# Mutating a minibinder against a YaaL family protein

The target, a YaaL family protein from a Clostridiaceae bacterium (possibly one domain of it): MGAELVKYGPGNSIKPKSVKRPVFRRSRASAALTCEERHIIDAALRAKEEWLEAGINFEQVTDELLVDYYTYRMKACESKYTYFLRLAKTKGLSHYLQV

The starting 82-residue binder: MKKKLSPKEELRLEGRASYLIPYILEKLFSEGDFDLGYLSDEQFSLIKKLAYESIKENGPEKTEENFKEFVEEIKEKLKELQ

Folding the sequences together gives this model.
């Protein structure tokens, strides 16, 4: 039943777009990021990476328990990403989130 | 017509939809000046809903086959929320 999604990354063309931002944003980011702010950004980005990894495993496993496991893992990563994305937006950190 | 999915089938549908969302996000970002960090909660919820609906109605194969058009439709609907 699991149709394989052939790799979605034929366009590994996603590129960081950090350099064009106004200098004051860049300076504030470089000089003022607290450990808490860095943790928020890192948590969001890590949740997205873990989400992608769980998806790859979801597509590859055949055992019903493993399919269920990775489905729940993706949903957990989705919730984590959503939470930290909102938190980052609330704290003015949106421009540090590179998708 | 039986549209009622068993709990297991619903879980698998949700898994397939959740699988797509990071790819949709990356596509939205890579095709223009759309920055993920500026998505509203409503826009993100719409993306999740559209992914679920496409998997449910069309299946993962057709959604992937028409992925570029699907993401363009999503982009247009996101602009309507702004």

The site was a largely helical surface on the target, where hydrophobic W51, L52, F58 and M74 lay among charged E59, D68, K75 and E78. The binder's first helix covered this region, while a loop and its second helix reached target Y81 through H95. All structures and outcomes here were predicted, and none was measured.

## S18A and E64D

S18A with E64D was predicted to be harmless. In the first helix, A18 gave up side-chain hydrogen bonds to target W51 and E78 but packed against M74, perhaps an even trade. Third-helix D64 touched target P16. The starting sequence remained the working design.

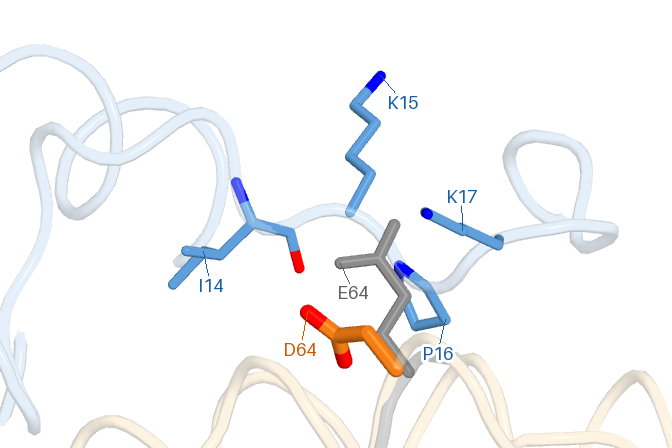
E64D near target K15 and P16, with the old side chain gray, the new one orange and target residues blue. Here and below, any dashes link polar atoms that lie close in one sampled model; some don't hold up in repeat predictions, and the text doesn't count them.

## K8R and L11I

K8R and L11I, both in the first helix, made the binder more likely to bind, by the model. Arginine kept the salt bridge to target D68 and added packing on target L5. Isoleucine touched only target Y72, whereas leucine had also reached D68 and T71. Neither mutation could be credited alone, and the pair entered the working design.

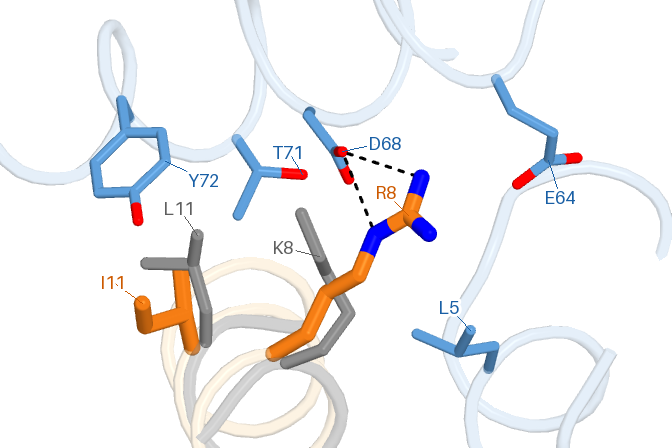
K8R and L11I with target L5, D68, T71 and Y72.

## E14R and F44R

E14R with F44R was predicted to be very harmful. R14 lost the glutamate's contact with target K75. Second-helix F44 had packed against target Y81, T82 and L85; arginine instead brought positive charge near target R86. Repulsion may have contributed as the binder shifted.

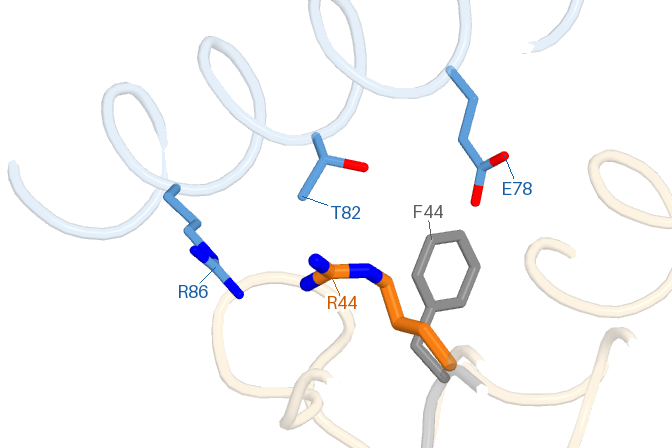
F44R with target E78, T82 and R86.

## R16E and E26D

R16E and E26D left the predicted chance of binding about level and were not kept. In a shifted pose, E16 still packed on target F58 but lay near like-charged E59. Farther along the first helix, position 26 switched its salt bridge from target R25 to K48.

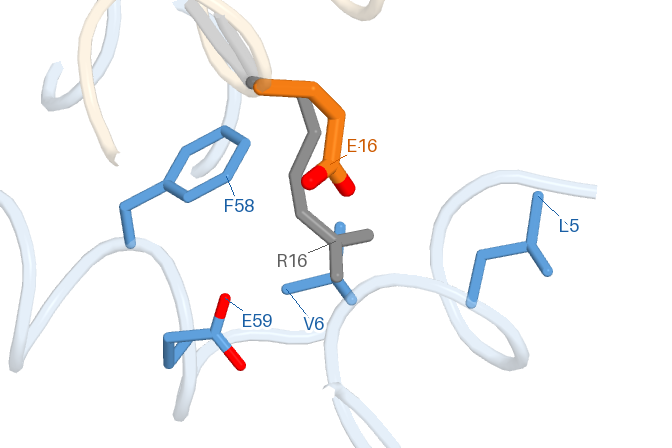
R16E with target F58 and E59.

## R16L and Y19R

The R16L, Y19R mutant was about as likely to bind, by the model, and was set aside. Leucine retained contact with target F58. R19 preserved tyrosine's packing on target G55, E59 and M74 and formed a salt bridge with E59, so its long chain plausibly stood in for the ring.

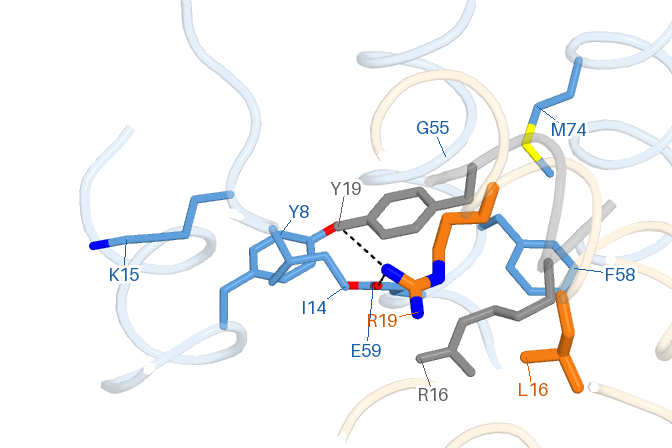
R16L and Y19R with target F58, G55, E59 and M74.

## Y23V, Y38N, L39Q and F44M

Together, Y23V, Y38N, L39Q and F44M made binding much less likely in the model. Small V23 lost tyrosine's contacts with target P16, V19, R21 and P22. The two loop residues disengaged from target S94 and K89, and M44 only grazed T82. Removing three aromatic rings probably cost too much packing.

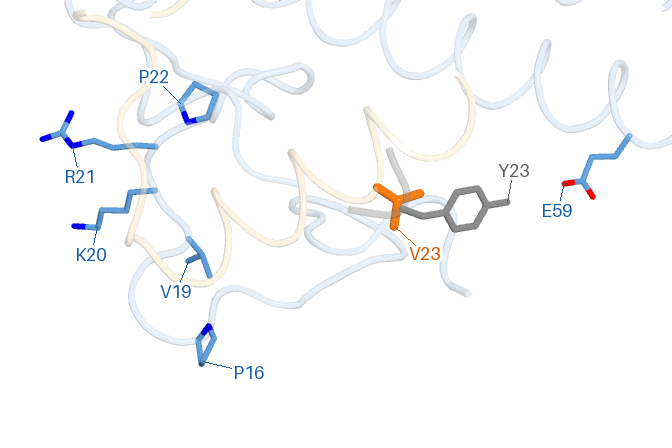
Y23V with target P16, V19, R21 and P22.

## L20F and E26Q

L20F with E26Q was predicted to be harmful. The binder moved, and F20 lost leucine's contact with target P16 despite being larger. Uncharged Q26 could not preserve the salt bridge to target R25 and only brushed target K48.

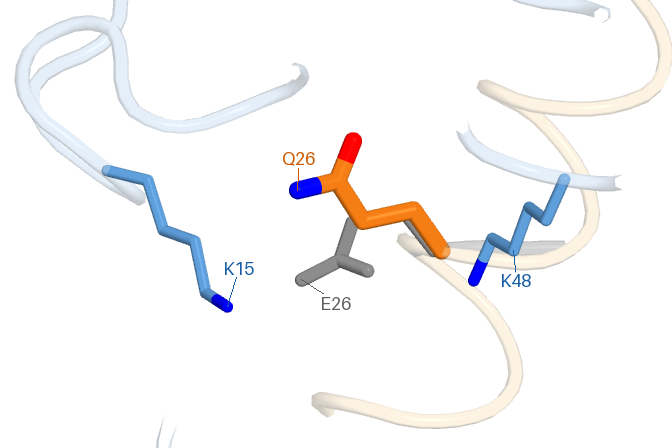
E26Q with target K15 and K48.

## E9R, L20A, K56T and F67W

With E9R, L20A, K56T and F67W, the model found binding less likely. None of the new side chains held a steady contact in the altered pose. Binder E9 had packed on target E4 and L5, L20 on P16, and F67 on P16 and V19; K56 had hardly participated.

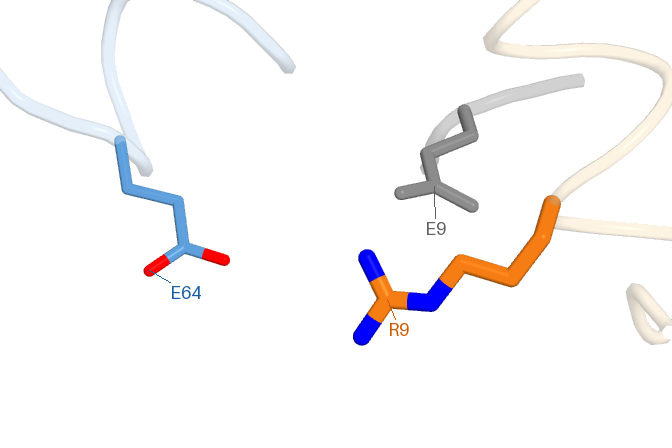
E9R near target E64.

## E26D, K27E, F29E and L39E

The combination of E26D, K27E, F29E and L39E was predicted to be helpful and became the working design. D26 paired with target K48. E29, replacing a scarcely engaged ring, packed on target Q98 and V99 and hydrogen-bonded to the V99 backbone. Meanwhile, E27 lost contact with target V19, and E39 lost a backbone hydrogen bond to K89. E26D had brought no gain alongside R16E, so its share of the benefit was uncertain.

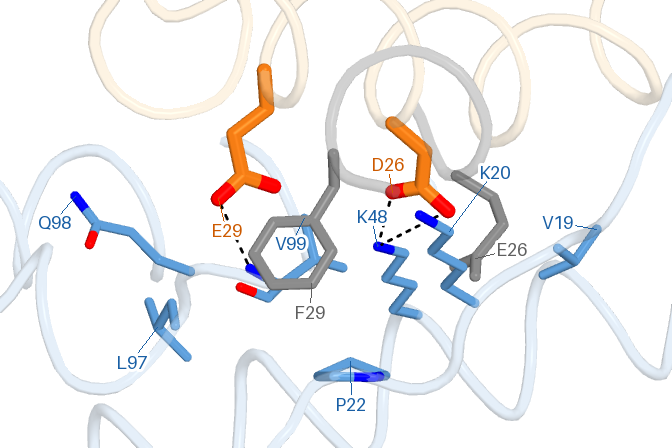
E26D and F29E with target K48, Q98 and V99.

## R12Q, Y19M, D35I and E65A

Binding became far less likely, by the model, with R12Q, Y19M, D35I and E65A. Q12 lost a salt bridge to target E64, M19 a hydrogen bond to E59, and I35 the loop's hydrogen bonds to K89 and S94. Binder position 65 made no steady contact either way, pointing toward the lost polar interactions.

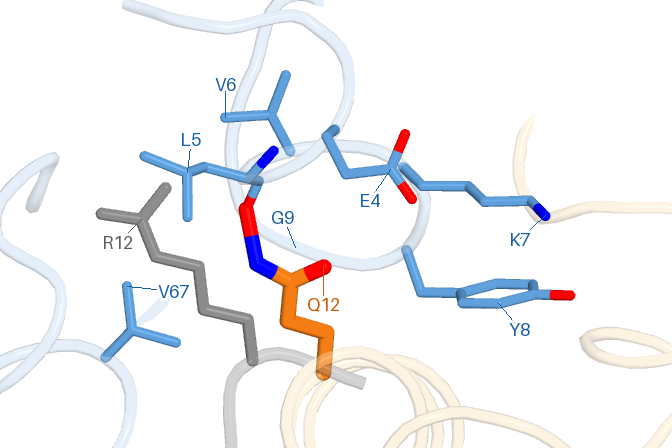
R12Q with target Y8, G9 and V67.

## R8Y, P22M, I55F and E64K

R8Y, P22M, I55F and E64K were predicted to be severely harmful as a set. The model could not place this mutant reliably, leaving no new contacts to explain the result. Previously, binder R8 had paired with target E64 and D68, P22 had rested on W51 and L52, I55 on Y8, and binder E64 on P16.

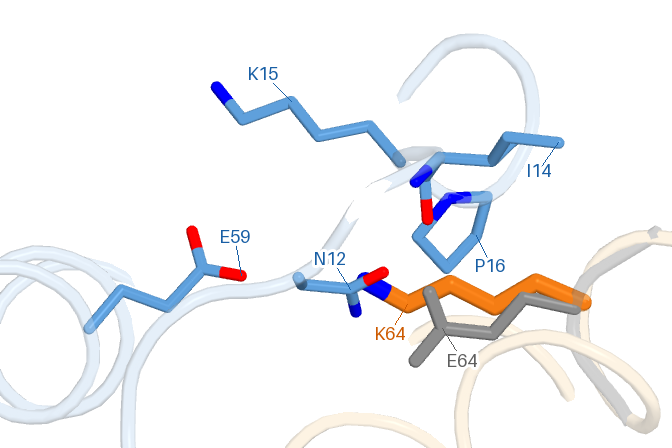
E64K near target P16 and E59, with the mutant overlaid on the earlier pose.

## I11K, D35E, L36F and E39Y

The mutant carrying I11K, D35E, L36F and E39Y was much less likely to bind, by the model. K11 gained a salt bridge to target D68, and Y39 packed on L85. However, E35 and F36 left target K89 and S94 for the region around I41. In this shifted pose, new contacts apparently did not compensate for the loop's old ones.

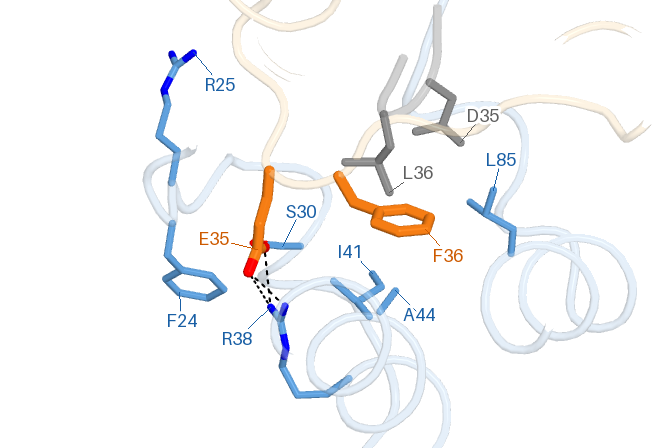
D35E and L36F with target F24, R38, I41 and L85.

## G37V and K48R

G37V plus K48R lowered the modelled likelihood of binding. Second-helix R48 kept the salt bridge to target E78 but approached positive K75. V37 merely grazed target K89, though replacing glycine may have constrained the loop, and the pose changed.

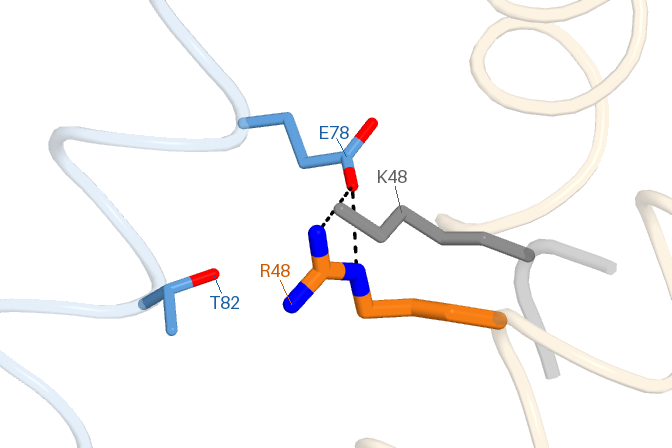
K48R with target E78 and T82.

## L5I, E9K, D26E and F44D

L5I, E9K, D26E and F44D proved very harmful in the prediction. Binder positions 5 and 9 lost touch with target Y8, while E26 still paired with target K48. D44 formed a salt bridge to target R86 but gave up packing on E78 and T82, suggesting that favorable charge could not replace the ring.

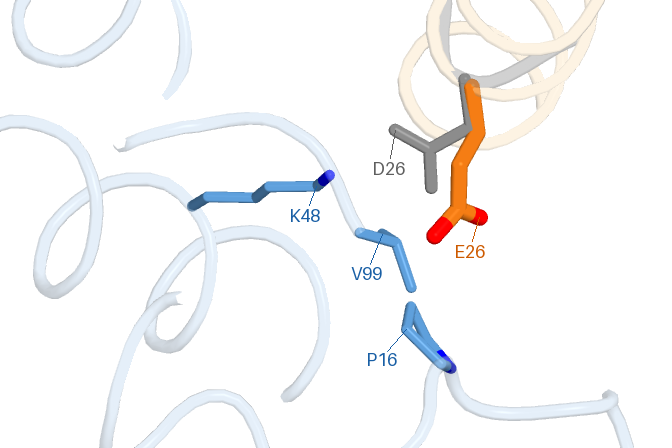
D26E with target P16, K48 and V99.

## E10R, L13V, L36P and E64K

The model rated E10R, L13V, L36P and E64K together as far less likely to bind. Loop residue L36 had touched target L85, K89, S94, L97 and Q98; proline reached only Q98. V13 lost target Y8, and R10 remained unengaged. K64 traded packing on target P16 for a salt bridge to E59.

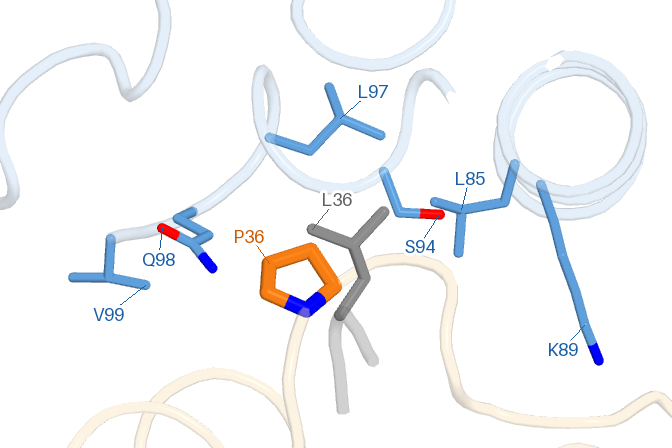
L36P with target L85, K89, S94, L97 and Q98.

## R12V, R16L, D26Q and F44L

R12V, R16L, D26Q and F44L sharply reduced the predicted chance of binding. The first three removed salt bridges to target E64, E59 and K48, respectively, while L44 made only glancing contact with T82 and L85. R16L had been tolerated beside Y19R, although that arginine may have compensated at target E59.

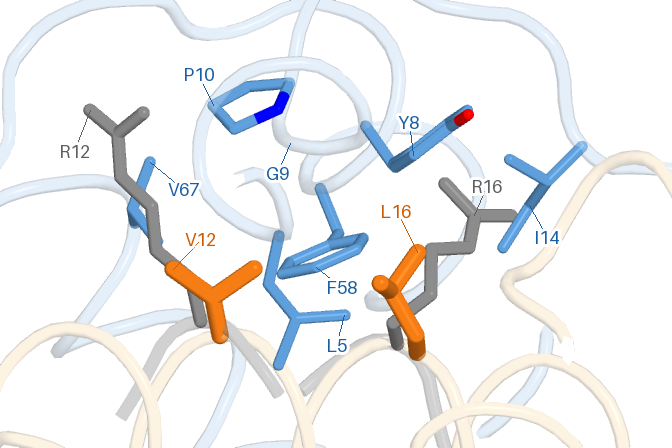
R12V and R16L with target Y8, G9, I14 and F58.

## E29Q, Y38I, D41N and K56F

E29Q, Y38I, D41N and K56F were predicted to do great harm. Q29 kept only its packing on target V99, and I38 lost packing on L85. Neutral N41 gave up the salt bridge to target R86, and F56 lost a backbone hydrogen bond to Y8.

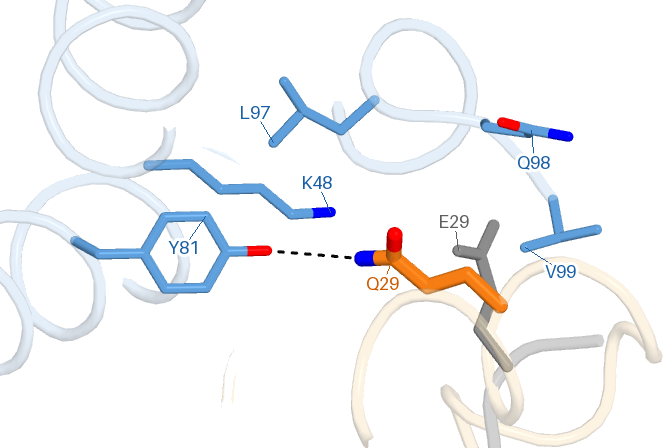
E29Q with target L97, Q98 and V99.

## What the predictions favor

The best design carried K8R, L11I, E26D, K27E, F29E and L39E: MKKKLSPREEIRLEGRASYLIPYILDELESEGDFDLGYESDEQFSLIKKLAYESIKENGPEKTEENFKEFVEEIKEKLKELQ

It was far more likely to bind than the start, by the model, and its interface was confidently predicted.

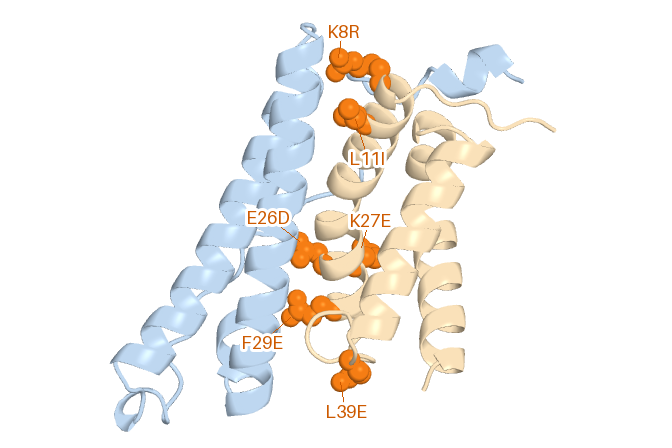
The final complex, with the target pale blue, the binder pale orange and mutated side chains as orange spheres.

Because mutations came in groups, preferences at single positions remained inferences. The predictions favored a first helix with I21 and P22 against target W51, Y23 against P16 and L52, and leucine at 20. Charges followed the target's surface: binder R8 and R12 faced the acidic E64 and D68 patch, binder E14, D26 and D41 faced target K75, K48 and R86, and binder K48 faced E78. Binder E29 engaged the end of the target sequence. Positions 16, 18 and 19 tolerated some substitutions.

In the loop and second helix, the predictions favored short, acidic D35 by target K89, leucine at 36, flexible glycine at 37, and aromatic rings at 38 and 44. Every mutant replacing binder R12, D35, L36, Y38 or F44 fared far worse. The changes to avoid were those that stripped this packing, even for a new salt bridge, or brought positive charge near target K75 or R86.